Substitutions in a minibinder against a Cetobacterium DUF1934 domain-containing protein

Target sequence: MAKIIINSTDSFGENISQKMIAKKVIENDVTIFTYDNKYGKGEIRISPYSTEILKFGEIQSKLLIKPEVKTNFIYKTSYFNKNFTVLCKKYVYSENKLTIAYVIYDNNIEINQLEIEIIEVQ

Starting binder: MELPPGVRVEIERDAEGLYIQVYVWDPDEGEYLPVVVIFLPNPKLSEERILAYIKEGVDQYRAR

Structure prediction before any mutation:
Amino acid sequence: MAKIIINSTDSFGENISQKMIAKKVIENDVTIFTYDNKYGKGEIRISPYSTEILKFGEIQSKLLIKPEVKTNFIYKTSYFNKNFTVLCKKYVYSENKLTIAYVIYDNNIEINQLEIEIIEVQ
Amino acid sequence: MELPPGVRVEIERDAEGLYIQVYVWDPDEGEYLPVVVIFLPNPKLSEERILAYIKEGVDQYRAR
């Protein structure tokens, strides 16, 4: 088990820090953190060149983040399905820390703009 | 925010985003039932747009 911290800063300057306990698995150069939350299981897959943030259960979603490439955020529940566009603006990968900044669009309308740090606590 | 008739919501936020638990009145059960959770990854959205997502989920549920 590993301790991770997710720090986020939203477009209003608000900061949220969240600590969680995750199962850590390394496959090739991909680090996989699996954790529980109130609405099911979450998974963060981190590599030097891309990150996937997945939710399973009542919320089924996949957020793919890659530098310099438009990607998708696919979101599915029993009664609400969406496919958003994702644009990664910053991807800074290091040994125990990932910093990403990205924007999500719904039909060319910006719905977020934020920066997230994912830190593995030693 | 003005919700559709027979709808209630609970909104929570964490470092991953905004969670909106939608409840709809069920006359057969005589209570509000949890029917869908909407997750928005740290939205920069007006109340009007959040309401539109809620209405979309409610409409899909009622059409089941």

All structures and effects on binding described here are inferred from computation rather than measured.

The binder substitution Pro41Ile is predicted to diminish binding relative to the starting design, which remains the baseline. This loop proline rests against target Phe73 and Ile104, and its backbone hydrogen-bonds to target Asn112. The mutant cannot be placed reliably, perhaps because the loop needs proline's rigidity.

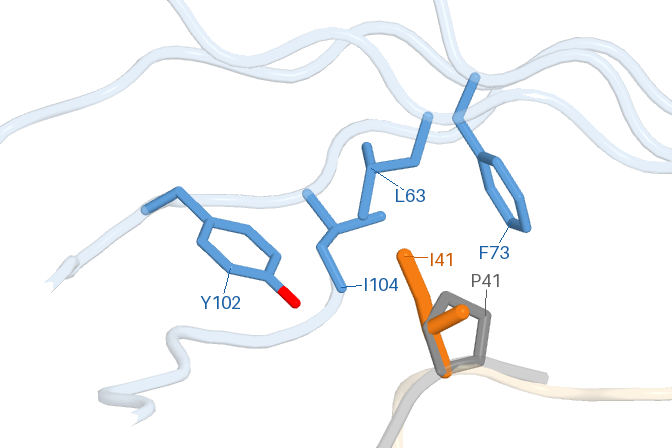
Pro41Ile near target Leu63, Phe73, Tyr102 and Ile104, with the old side chain gray, the new one orange and target residues blue. Throughout, dashed lines are the polar contacts of just the one model drawn; only those that persist from model to model count as bonds in the text.

Asn42Trp, in the same loop, leaves predicted binding about the same and is not kept. Asparagine touches target Leu114, while tryptophan also reaches Phe84, Ile104, Ile111 and Asn112. Binder Pro41 loses target Ile104, which may offset the added packing.

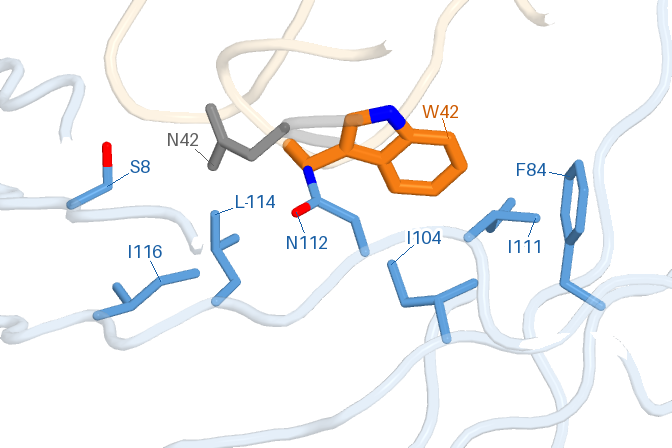
Asn42Trp among target Phe84, Ile104, Ile111, Asn112 and Leu114.

Together, Asp14Ala and Val36Met are predicted to diminish binding. In the baseline, Asp14 on the first strand meets target Gln18, and Val36 on the third meets target Thr77 and Tyr79. The mutant yields no dependable complex, and neither substitution can be singled out.

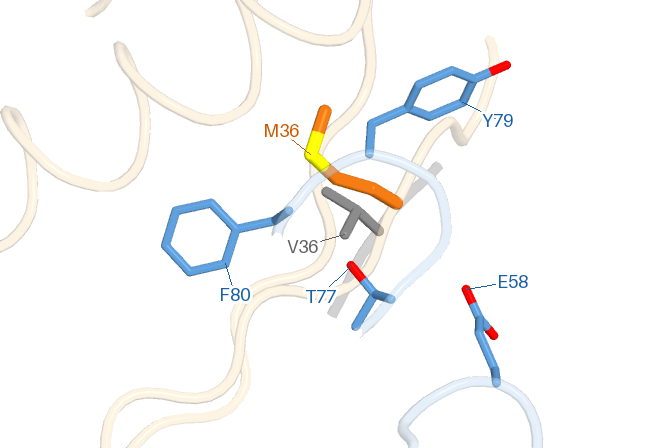
Val36Met beside target Glu58, Thr77, Tyr79 and Phe80.

Lys44Tyr is predicted to boost binding and becomes the baseline. The loop lysine touches only target Ser11. Tyrosine lies against target Ser8, Thr9, Asp10, Glu14, Ile16 and Leu114, and hydrogen-bonds to the backbone of Ser8, Glu14 and Ile16, while its own backbone bonds to target Asn112. A ring with a polar tip probably suits this mixed surface, outweighing a lost salt bridge between binder Arg13 and target Asp10.

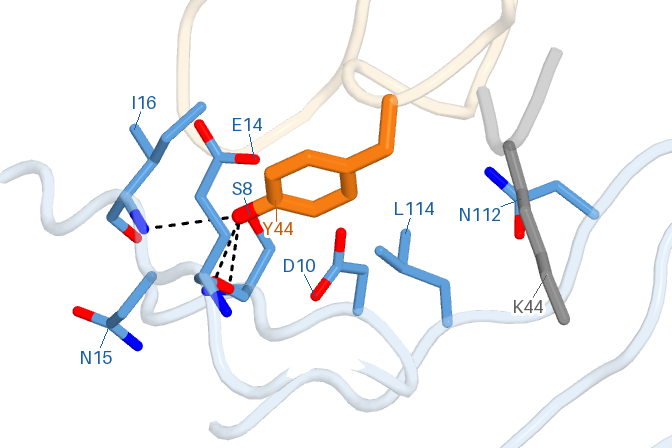
Lys44Tyr near target Ser8, Asp10, Glu14 and Ile16, with the old binder laid onto the new pose.

With Ile38Arg, predicted binding diminishes sharply. Ile38, on the third strand, sits against target Tyr75 and Phe80 and makes a backbone hydrogen bond to Tyr75. The mutant has no trustworthy placement, suggesting that this aromatic patch, close to target Lys82, tolerates a positive charge poorly.

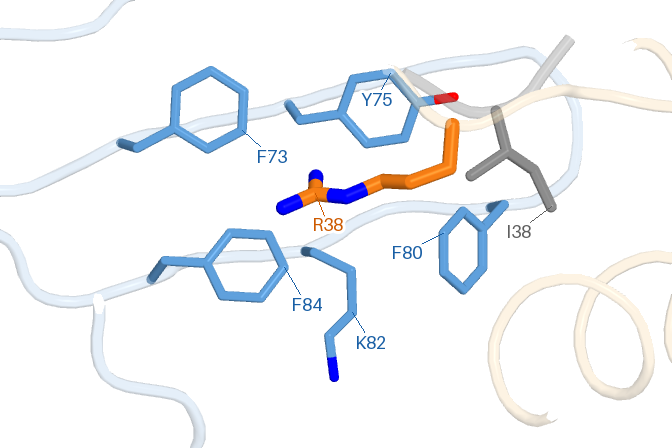
Ile38Arg laid onto the earlier pose, near target Tyr75, Phe80 and Lys82.

Gln21Gly is predicted to diminish binding greatly. Gln21 only grazes target Glu58, so its contacts do not explain why the mutant lacks a reliable pose. Glycine may destabilize the binder's second strand, where this residue sits.

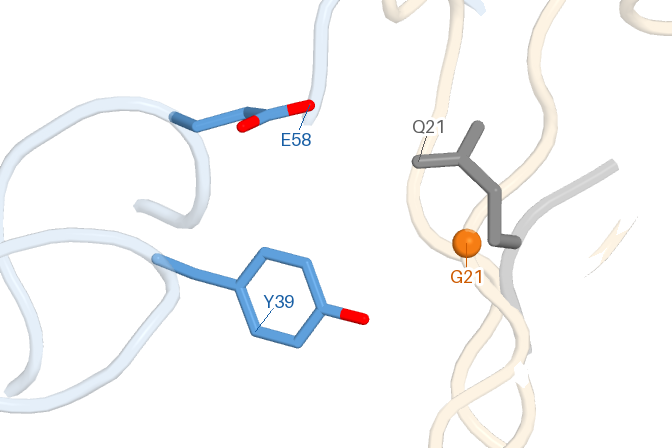
Gln21Gly beside target Tyr39 and Glu58.

The helix substitutions Gly57Ala and Gln60Ala are predicted to boost binding, and both are carried forward. The old residues hardly reach target Tyr79 and Phe80, whereas Ala57 settles against Phe80 and Ala60 against both rings. Methyl groups may fit closely here while steadying the helix, though the share of each substitution is unknown.

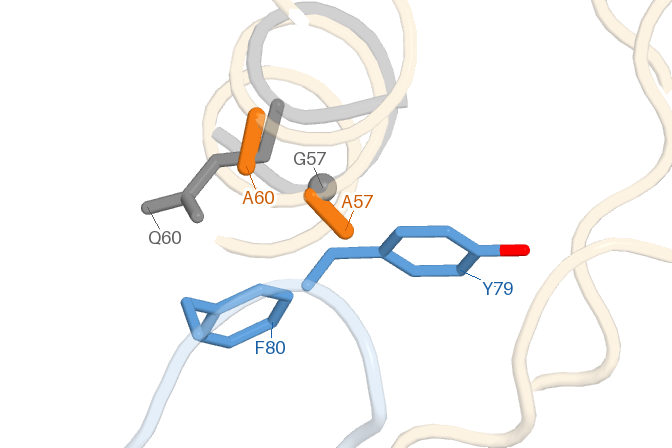
Gly57Ala and Gln60Ala beside target Tyr79 and Phe80.

Combining Glu16Asp with Arg64Val, both in loops, is predicted to diminish binding markedly. Asp16 retains glutamate's hydrogen bond to target Tyr35 and salt bridge to Lys55, but loses its packing against Ile6 and Tyr35. Val64 gives up arginine's contact with target Tyr79. Shorter reach at either position could be responsible.

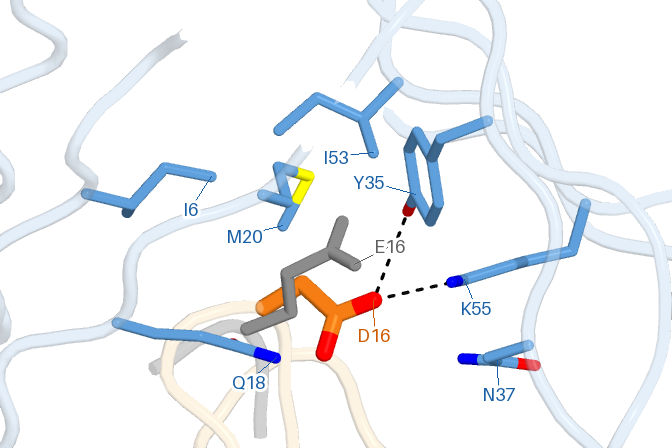
Glu16Asp among target Ile6, Tyr35 and Lys55.

The mutant carrying Phe39Leu and Leu45Ala shows greatly diminished predicted binding. On the third strand, Leu39 keeps phenylalanine's contacts with target Ile59 and Phe73 but exchanges Lys55 for Tyr75. In the loop, Ala45 loses leucine's contact with target Asn112. Both substitutions remove nonpolar bulk, which may loosen the interface or the binder's fold.

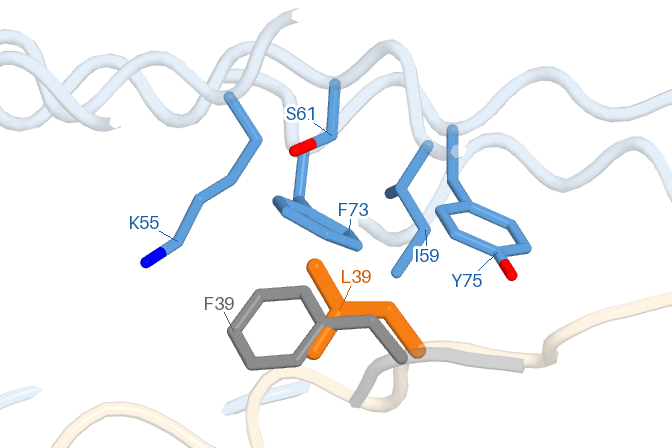
Phe39Leu among target Lys55, Ile59, Phe73 and Tyr75.

Asp14Gly is predicted to diminish binding. Aspartate leans on target Gln18, while glycine only brushes Ile16 and Gln18. Nearby, binder Glu16 loses its hold on target Ile6 and Tyr35, so added flexibility at the end of the strand may unsettle the following loop.

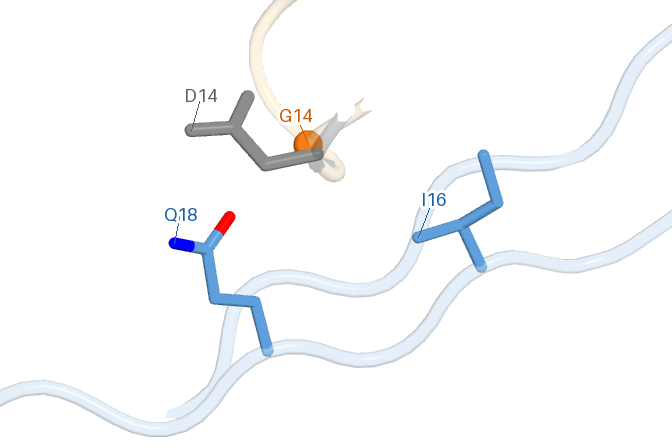
Asp14Gly beside target Ile16 and Gln18.

Pairing Tyr19Leu with Ala57Trp is predicted to diminish binding severely. Tyr19, on the second strand, contacts target Tyr39, Lys55 and Ile59 and hydrogen-bonds to Lys55, while binder Ala57 meets target Phe80. No credible complex emerges for the mutant. Losing the tyrosine, crowding the helix with tryptophan, or both could account for this.

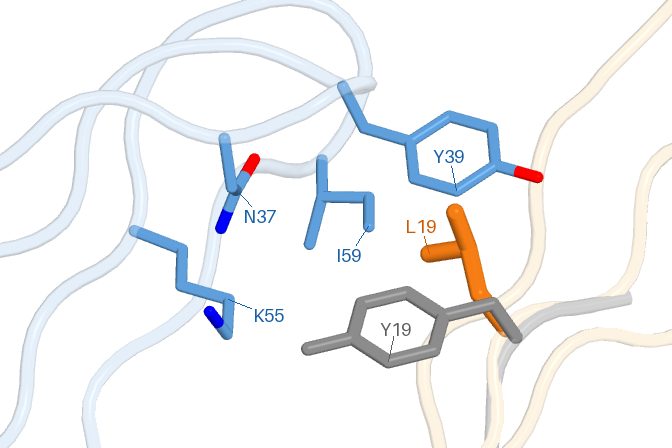
Tyr19Leu laid onto the earlier pose, near target Asn37, Tyr39, Lys55 and Ile59.

Asn42Ser is predicted to boost binding and joins the baseline. Asparagine lies against target Asn112 and Leu114 and bonds to the backbone of Gln113, whereas serine simply hydrogen-bonds to Asn112. Elsewhere, binder Ile38 gains target Phe80 and binder Phe39 gains target Tyr75, although binder Ala15 and Glu16 lose some contacts. Since tryptophan brings no benefit here, a small polar residue may help by letting the loop seat better.

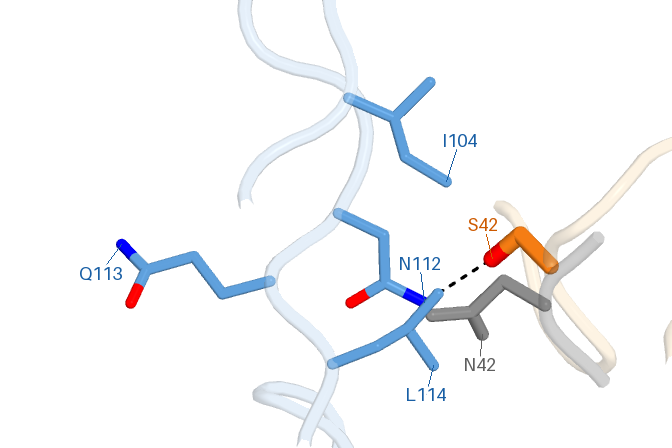
Asn42Ser near target Ile104, Asn112, Gln113 and Leu114.

For Val37Glu, predicted binding diminishes steeply. This third-strand position keeps its contact with target Ile59 and its backbone bond to Tyr75, but loses Tyr39 and Glu58. The new carboxylate is probably repelled by target Glu58 and ill suited to the nonpolar surface that valine covers.

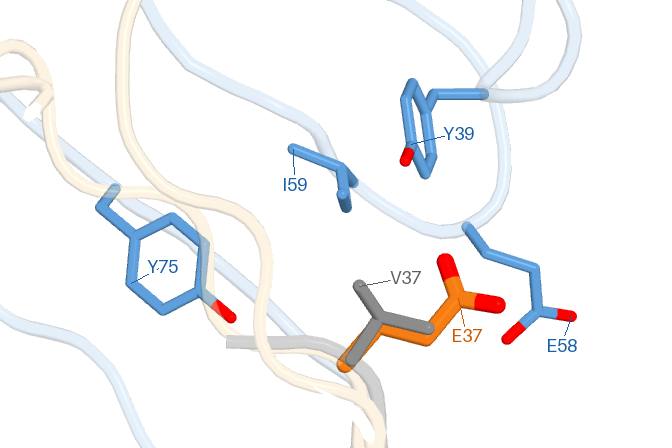
Val37Glu among target Tyr39, Glu58, Ile59 and Tyr75.

Ile38Trp and Tyr44Asn together are predicted to boost binding, and both are kept. Where Ile38 touches only target Phe80 in the baseline, tryptophan spans Tyr75, Phe80 and Lys82 and makes a backbone bond to Tyr75. Asn44 trades tyrosine's packing against target Glu14 and Ile16 for hydrogen bonds to Asp10 and Glu14, retaining Phe12 and the backbone bond to Asn112. Broader aromatic packing and polar pairing with the acids are both plausible contributors.

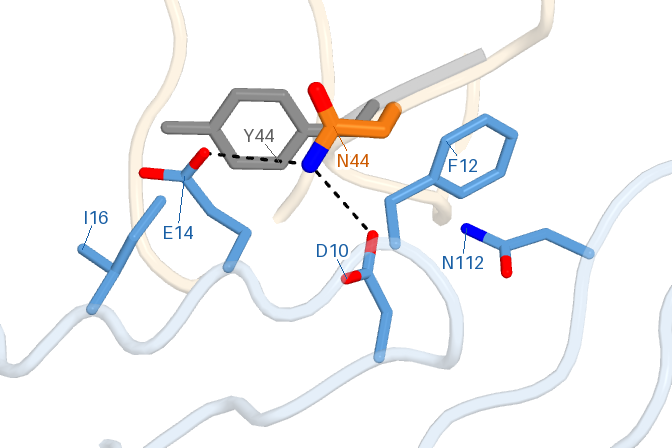
Tyr44Asn near target Asp10, Phe12, Glu14, Ile16 and Asn112.

Glu12Tyr with Asn44Ile is predicted to diminish binding. On the first strand, Tyr12 still touches target Lys38 but cannot form glutamate's salt bridge. Ile44 keeps the backbone bond to target Asn112 while losing Asp10, Phe12 and Glu14. Either loss of polar pairing could matter.

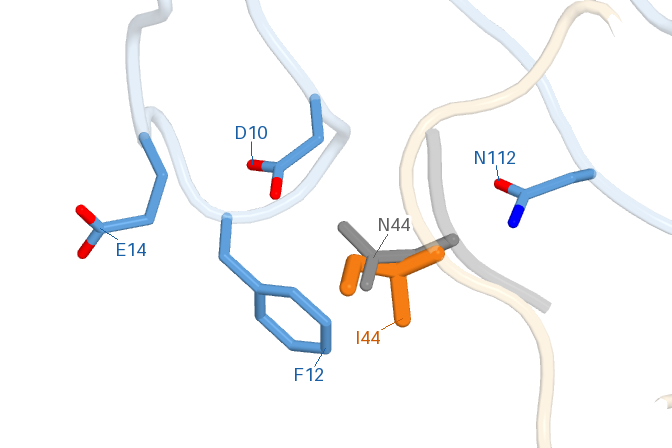
Asn44Ile near target Asp10, Phe12, Glu14 and Asn112.

When Pro41Val accompanies Tyr53Lys, predicted binding is greatly diminished. Pro41 nestles against target Leu63, Phe73 and Ile104, with a backbone bond to Tyr102. Tyr53, on the binder's helix, contacts target Phe84 and hydrogen-bonds to Asp106. The mutant's placement is uncertain. Its outcome is consistent with that of Pro41Ile, but losing the tyrosine may also contribute.

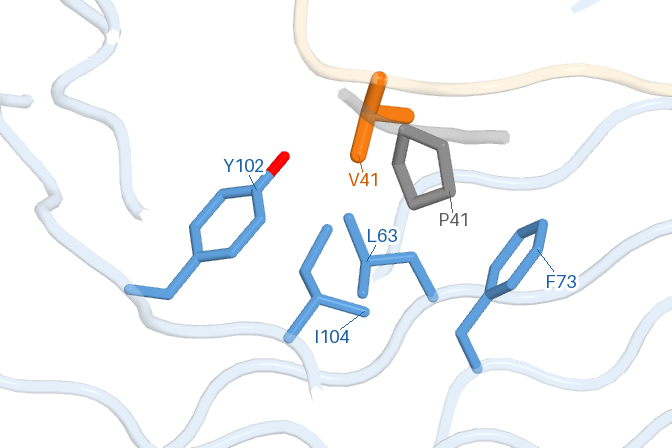
Pro41Val laid onto the earlier pose, near target Leu63, Phe73, Tyr102 and Ile104.

The best design overall carries Ile38Trp, Asn42Ser, Lys44Asn, Gly57Ala and Gln60Ala. Its interface is modelled with confidence, and it is predicted to bind far better than the start.

Final binder: MELPPGVRVEIERDAEGLYIQVYVWDPDEGEYLPVVVWFLPSPNLSEERILAYIKEAVDAYRAR

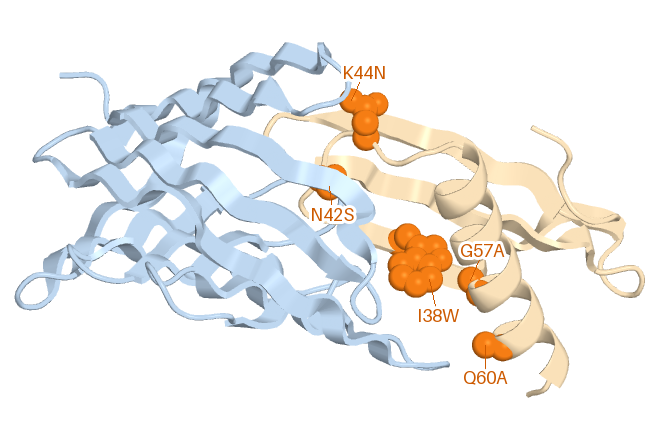
The final complex, with the target pale blue, the binder pale orange and side chains that differ from the start as orange spheres.

The predictions favor a binder whose third strand hydrogen-bonds through its backbone to target Tyr75 and presents nonpolar side chains: Val37 toward target Tyr39 and Ile59, Trp38 toward target Tyr75 and Phe80, and Phe39 toward target Ile59 and Phe73. In the following loop they favor proline at 41, a small polar residue at 42, and a neutral side chain capable of hydrogen bonding at 44, near target Asp10 and Glu14. On the helix, alanines at 57 and 60 suit target Phe80.

Around this core, the favored designs pair binder Glu12 and Glu16 with target Lys38 and Lys55, and binder Tyr19 and Tyr53 with target Lys55 and Asp106. Support for these residues, as for Trp38, Phe39 and the alanines, comes only from paired substitutions. The predictions argue against glutamate at binder position 37, arginine at 38, glycine at strand positions 14 and 21, and replacing Pro41. Less certainly, they also disfavor bulk at 57 and shorter side chains at 16, 45 and 64.